Mutations in a nanobody against desulfoferrodoxin

The target was bacterial desulfoferrodoxin, with the sequence: MEVLTGNVNEEKHVPFVEEMENGYRVTVGKPALHPMKEKHLIEFIELYVDGVLVGKKEFSADEEPVAVFEVAKGKQVFAREFCNLHGLWQGELE

The starting nanobody, numbered sequentially like the target, was: QVQLQESGGGLVQSGGSLRLSCAASRNIDSNFMVGWYRQAPGNQRELVASIYGVGYTSYVDSVKGRFTISRDIAENTVYLQMNSLNPEDTAVYYCKGMEFSGSRLNEYWGKGTQVTVSS

The predicted pose of the binder on its target:
């Protein structure tokens, strides 16, 4: 599966990763959250810390595309999310 | 609502092992996160290890290679296997669970179990 980064759909799909006290929060969609409808939704968010998949949250249509991961912090942090219409997207911790 | 009950704490010699259990009061699914936290006297409670789903695990550096977190979904139980214990591991260990109810994140804490490692 091709990982997408950087285009006009970026602000809707590139997952936004931010550091929290005990981990990370990942949000899909800025300035507004990505739609979550049965035929168009974010199916999951995955969090990678230092190359290791440390967490995954799966979504249904009536959920907001936001995940909180309480995990050990690391040096390289990124998230991936899969949109059932627009594919797999990746964003780095800012 | 979920209740979490820790067990398996106790007194152990340096170099020894203990296995902690965190039993959940109801079925927990793959989106239910469980983490082990510990608090030594005079310190803040700190994350030790976490597990998401059936095997997405994370460990703080001080316990990597010595501690293993695992989950038995059928038993609704999460374990923390602690090997090569040293006195710095002495703390009250707490089990924490997190799950979503719709869009709301719910957090649950166990009451804690004491682990004491003698030199």
């Amino acid at each position: 599966m091709e990982v997408l980064t950087g285009n006009v759909n970026e602000e809707k799909h590139v997952p936004f990763v931010e550091e929290m006290e005990n981990g990370y929060r990942v949000t899909v969609g800025k300035p507004a959250l990505h739609p979550m409808k049965e035929k168009h939704l974010i199916e999951f968010i995955e969090l990678y810390v230092d190359g290791v998949l440390v967490g995954k949250k799966e979504f249904s249509a009536d959920e907001e595309p936001v995940a909180v991961f309480e995990v050990a912090k690391g040096k390289q942090v990124f998230a991936r999310e899969f949109c059932n219409l627009h594919g797999l997207w990746q964003g780095e911790l800012e | 609502q979920v209740q979490l009950q820790e067990s398996g704490g106790g007194l152990v010699q340096s170099g020894g092992s203990l296995r902690l259990s965190c039993a959940a009061s109801r079925n927990i699914d793959s989106n239910f996160m469980v983490g082990w936290y510990r608090q030594a006297p005079g310190n803040q409670r700190e994350l030790v290890a976490s597990i998401y789903g059936v095997g997405y695990t994370s460990y703080v550096d001080s316990v990597k290679g010595r501690f293993t977190i695992s989950r038995d979904i059928a038993e609704n139980t999460v374990y923390l296997q602690m090997n090569s214990l040293n006195p710095e591991d002495t703390a009250v260990y707490y089990c924490k669970g997190m799950e979503f109810s719709g869009s709301r994140l719910n957090e649950y804490w166990g009451k804690g179990t004491q682990v004491t490692v003698s030199s």

All structures and effects on binding described here are computed estimates that have not been tested by experiment.

The first mutant combined G55D and Y59V in CDR2. Binder G55 had no stable contact with the target, and Y59 only grazed target A72. Predicted affinity rose, and this mutant became the reference. D55 remained out of contact and V59 still only grazed A72, so the contacts neither explained the gain nor showed which mutation supplied it.

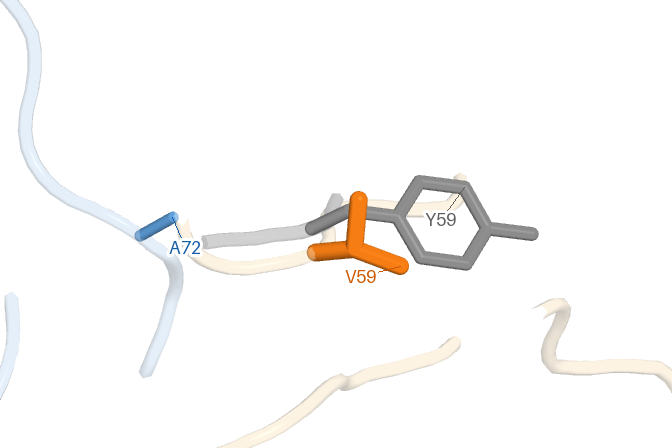
Y59V near target A72, with the old side chain gray, the new one orange and target residues blue. Here and below, any dashes link polar atoms that lie close in one sampled model; the text counts only contacts that most of the models share.

F100Y changed a CDR3 phenylalanine that lay against target K57. Predicted affinity rose sharply, and Y100 joined the reference. The tyrosine kept the K57 contact and hydrogen-bonded to the backbone of target V68, while binder S103 gained a bond to the backbone of target E64 and binder S58 lost contact with target V71. The added hydroxyl probably anchored the loop by reaching a backbone group that phenylalanine could not satisfy.

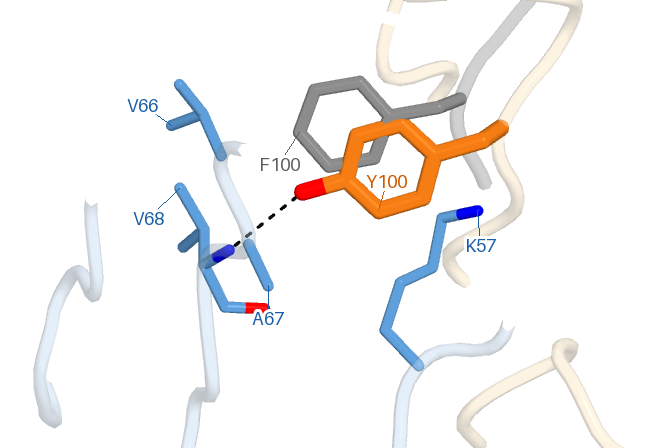
F100Y with target K57, V66, A67 and V68.

Next came S30N with S58K. S30, in CDR1, had no lasting target contact, whereas S58, in CDR2, touched target V54 and hydrogen-bonded to the backbone of target A72. The pair was predicted to be severely damaging. The complex could not be modeled with confidence, leaving no new contacts to interpret. A long, charged lysine may have fitted poorly in the serine's place, but it was not tested alone.

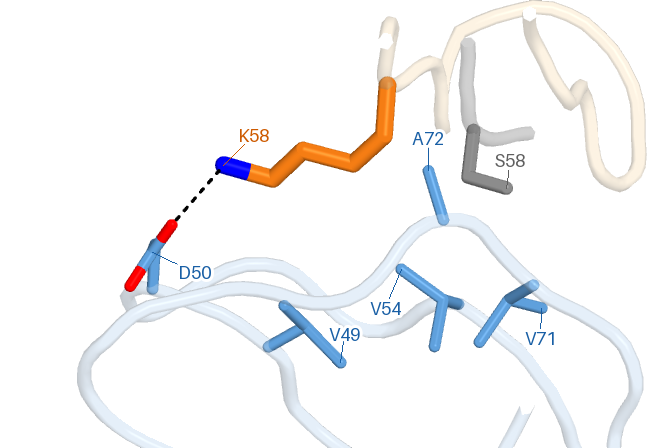
S58K with target V49, D50, V54, V71 and A72.

Y56F removed the hydroxyl from a CDR2 ring that rested along target L53, V54, G55 and K56. Predicted affinity held steady, and the reference kept Y56. Phenylalanine covered the same stretch of strand, suggesting that the ring did the work here and the hydroxyl added little.

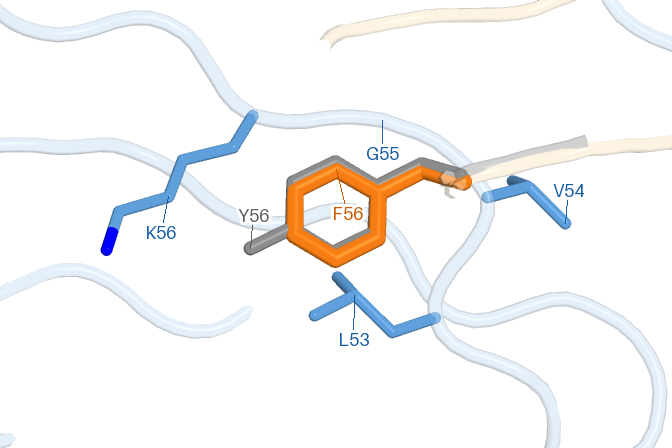
Y56F beside target L53, V54, G55 and K56.

S58T added a methyl group to the serine that met target V54 and the A72 backbone. It was predicted to be tolerated and was not carried forward. Threonine preserved both interactions and also packed against target V71 and A72. There was evidently room for a slightly larger side chain, though filling it brought no computed benefit.

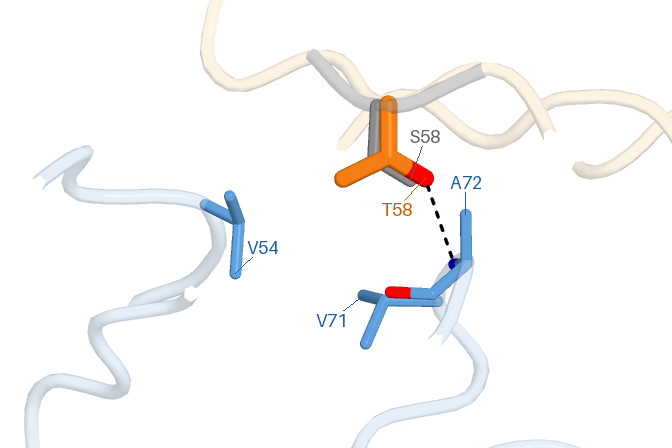
S58T among target V54, V71 and A72.

Y52V and S58N were then combined in CDR2. Y52 lay against target G55, F69 and V71 and hydrogen-bonded to the backbone of target E70, while S58 met target V54 and A72. The mutant badly underperformed the reference in silico. V52 reached only G55, N58 kept the A72 bond but packed against V71 and A72 instead of V54, and binder M33 shifted from target E70 to V68. Either mutation, or their combination, could have caused the drop.

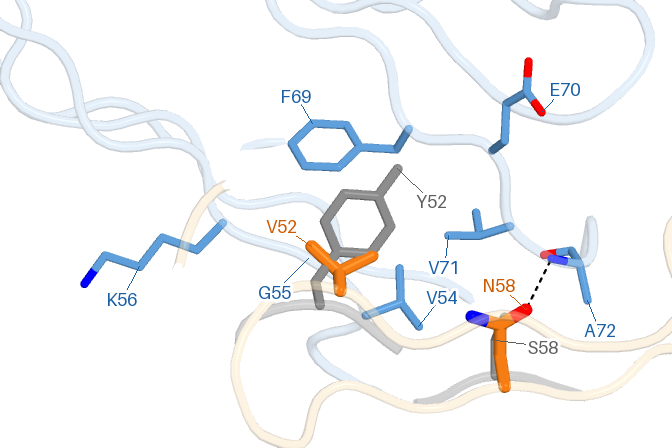
Y52V and S58N with target V54 to K56 and F69 to A72.

Y56P replaced the ring spanning target L53 to K56 with proline. Predicted affinity fell. P56 still touched L53, V54 and G55 but no longer reached K56, and binder S58 regained target V71. Since phenylalanine had been tolerated, the likely cost was the loss of a broad aromatic face, perhaps compounded by proline's constraint on the loop.

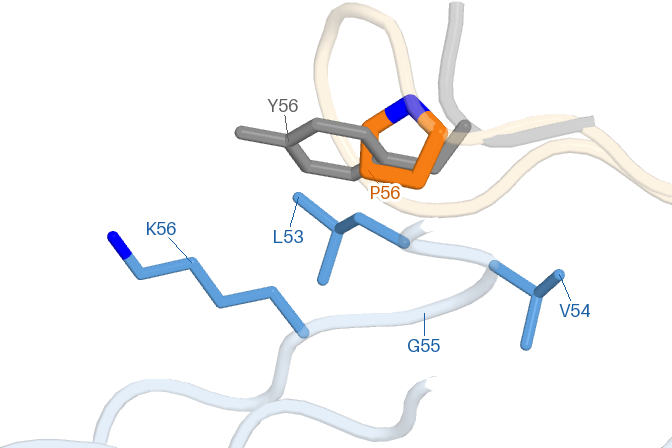
Y56P beside target L53, V54, G55 and K56.

Another mutant paired N31D with Y100F. In the reference, N31 of CDR1 only brushed target K56, K57 and E58, while Y100 contacted target K57 and the V68 backbone. Predicted affinity fell steeply. D31 stayed peripheral, and F100 kept K57 but lost the hydrogen bond. Binder L105 also lost target V68 and binder Y56 lost target G55, although S58 picked up target V71. Because this reversed the earlier F100Y gain, the missing hydroxyl was the likeliest cause, though D31 may have contributed.

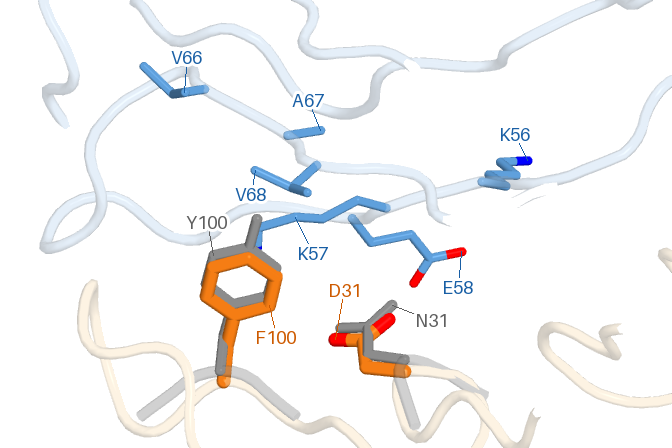
Y100F and N31D with target K56 to E58 and V66 to V68.

Y52R with Y100W replaced the tyrosines that bonded to the target backbone at E70 and V68, respectively. This was predicted to be highly damaging. R52 touched target F69 and bonded to the V68 backbone, giving up G55, V71 and the E70 bond. W100 packed against target K57 and A67 without a hydrogen bond, and binder S58 traded target V54 for V71. The result fitted a need for the hydroxyl at position 100, but the arginine's share could not be separated.

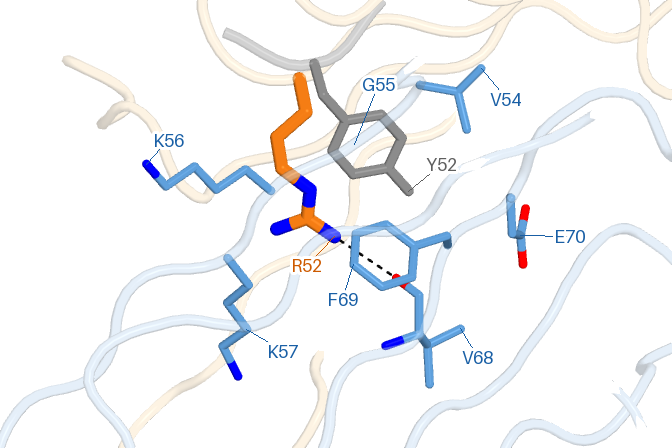
Y52R with target V54 to K57 and V68 to E70.

S30G and Y52I altered a serine with no stable contact and the tyrosine that met target G55, F69, V71 and the E70 backbone. The mutant performed on a par with the reference in silico and was not adopted. G30 made no contact and I52 touched only G55. Binder M33 and S50 lost their interactions with target E70, and S58 lost target V54. The contacts did not explain why so much could be shed without penalty.

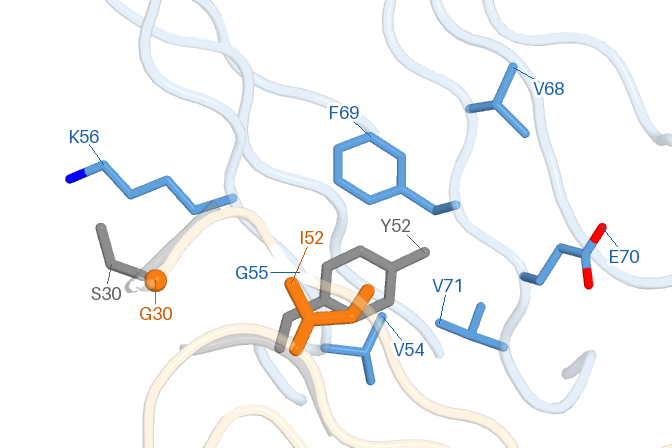
Y52I and S30G with target V54 to K56 and V68 to V71.

G102I put a branched side chain on a CDR3 glycine that skimmed target E63. Predicted affinity was essentially unchanged, and G102 stayed. Isoleucine only brushed target D62 and E63, an acidic patch that probably offered it little hydrophobic surface.

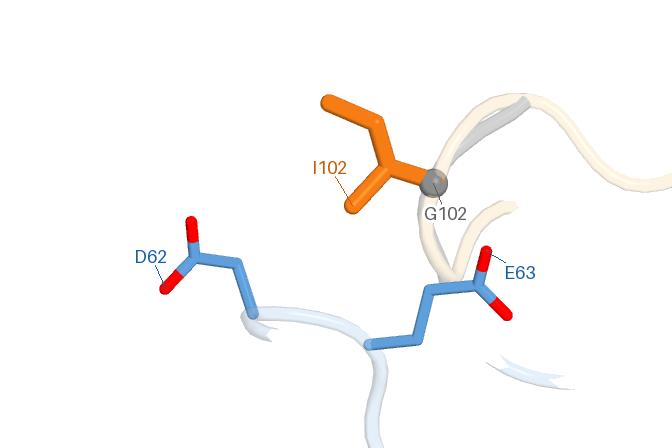
G102I near target D62 and E63.

Y52F removed the hydroxyl from the ring lying against target G55, F69 and V71. This mutant underperformed in silico. Phenylalanine kept the packing but lost the bond to the target E70 backbone. That suggested the hydroxyl mattered when a ring occupied this site, possibly by satisfying a backbone group the ring covered. The bond was not indispensable, however, since the S30G and Y52I mutant had also lacked it.

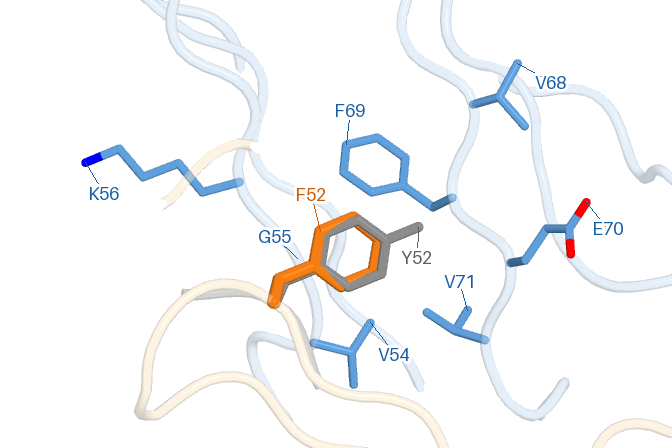
Y52F with target V54 to K56 and V68 to V71.

M33S shortened a CDR1 methionine that rested against target E70. The mutation was predicted to be advantageous and entered the reference. S33 made no stable target contact, while binder S50 now packed against target V71. Removing a bulky, nonpolar neighbor may have suited the charged E70 or let the surrounding residues settle more closely.

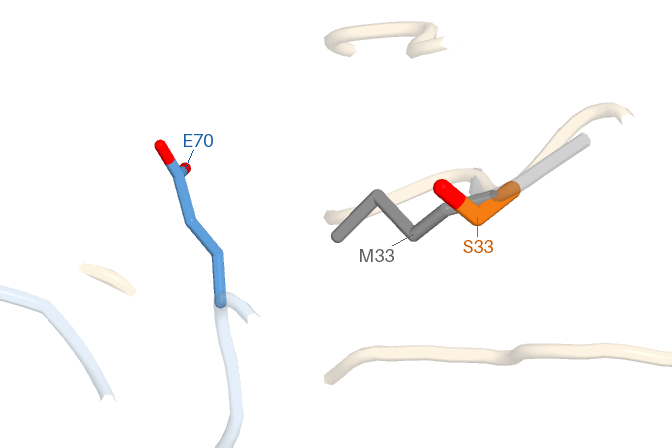
M33S near target E70.

S30Y placed a large ring at a CDR1 position that had no regular contact with the target. Predicted affinity stayed level, and S30 was retained. Tyrosine found no partner either, presumably because the position lay outside the interface.

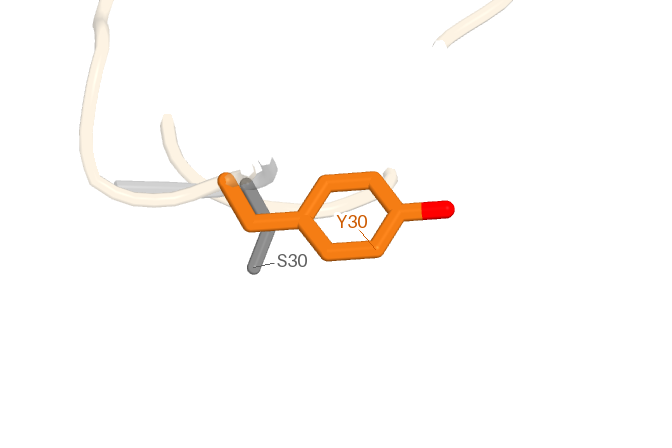
S30Y, with no target residue close enough to draw.

R104T replaced a CDR3 arginine that had no persistent target contact. It was predicted to be tolerated, and the reference was left unchanged. Threonine was equally detached, so the positive charge here appeared to matter little.

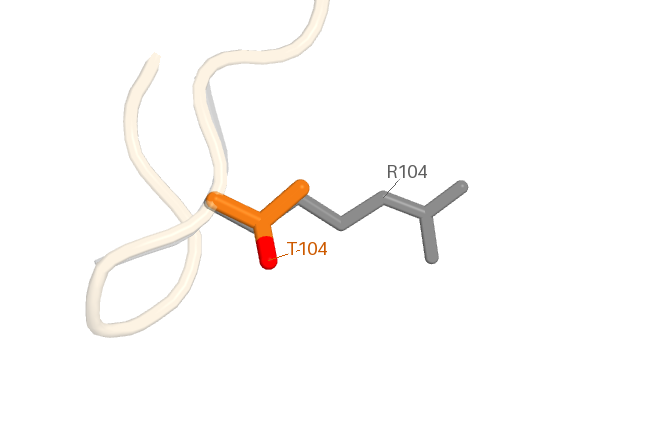
R104T, with no target residue within drawing range.

V54P changed the binder's own V54, a CDR2 residue with no stable target contact. The mutant matched the reference in silico and was not kept. P54 also stayed clear of the target, and the loop apparently accommodated proline here better than at position 56.

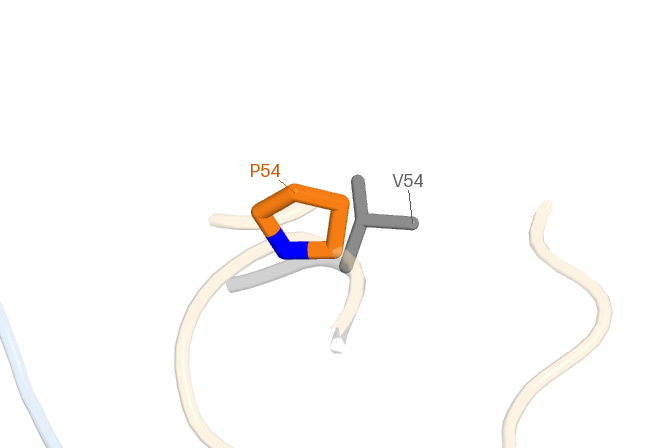
V54P, with no nearby target residue to show.

The best design overall carried M33S, G55D, Y59V and F100Y. It far outperformed the starting nanobody in silico, and its interface was modeled with confidence. Its sequence was: QVQLQESGGGLVQSGGSLRLSCAASRNIDSNFSVGWYRQAPGNQRELVASIYGVDYTSVVDSVKGRFTISRDIAENTVYLQMNSLNPEDTAVYYCKGMEYSGSRLNEYWGKGTQVTVSS

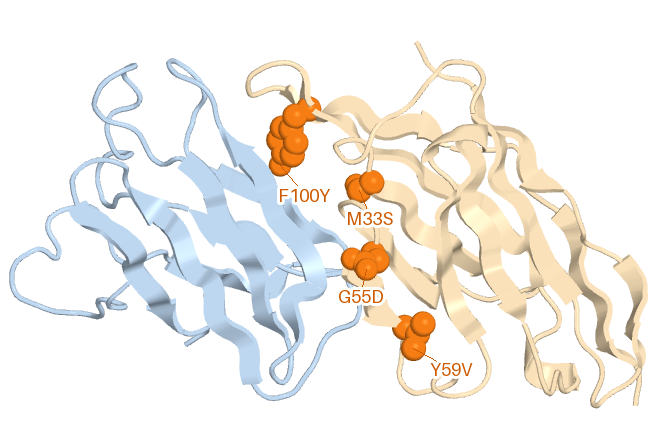
The final complex, with the target pale blue, the binder pale orange and the mutated side chains as orange spheres.

The predictions favored a binder that covered the target's L53 to K57 and V66 to E70 strands and bonded to exposed backbone. The clearest preference was for tyrosine at binder position 100, lying on target K57 with its hydroxyl reaching V68. Position 56 favored an aromatic ring, with or without a hydroxyl. Position 52 favored tyrosine over phenylalanine, although isoleucine was tolerated alongside S30G. Position 58 accepted serine or threonine bonded to target A72, and position 33 did better with serine than methionine.

Other contacts in the final model were never probed by mutation. Target E70 took a hydrogen bond from binder Y37, a salt bridge from K96 and packing from M98, with the like charge of binder E107 close by. Binder L47 and S50 met target V71, V60 met A72, L105 met V68, and S103 bonded to the E64 backbone.

The predictions argued against losing the hydroxyl at binder position 100, phenylalanine at 52 and proline at 56. Valine or arginine at 52 and lysine or asparagine at 58 were also suspect, though each appeared only in a double mutant. The single mutations tried at peripheral binder positions 30, 54, 102 and 104 offered no predicted gain.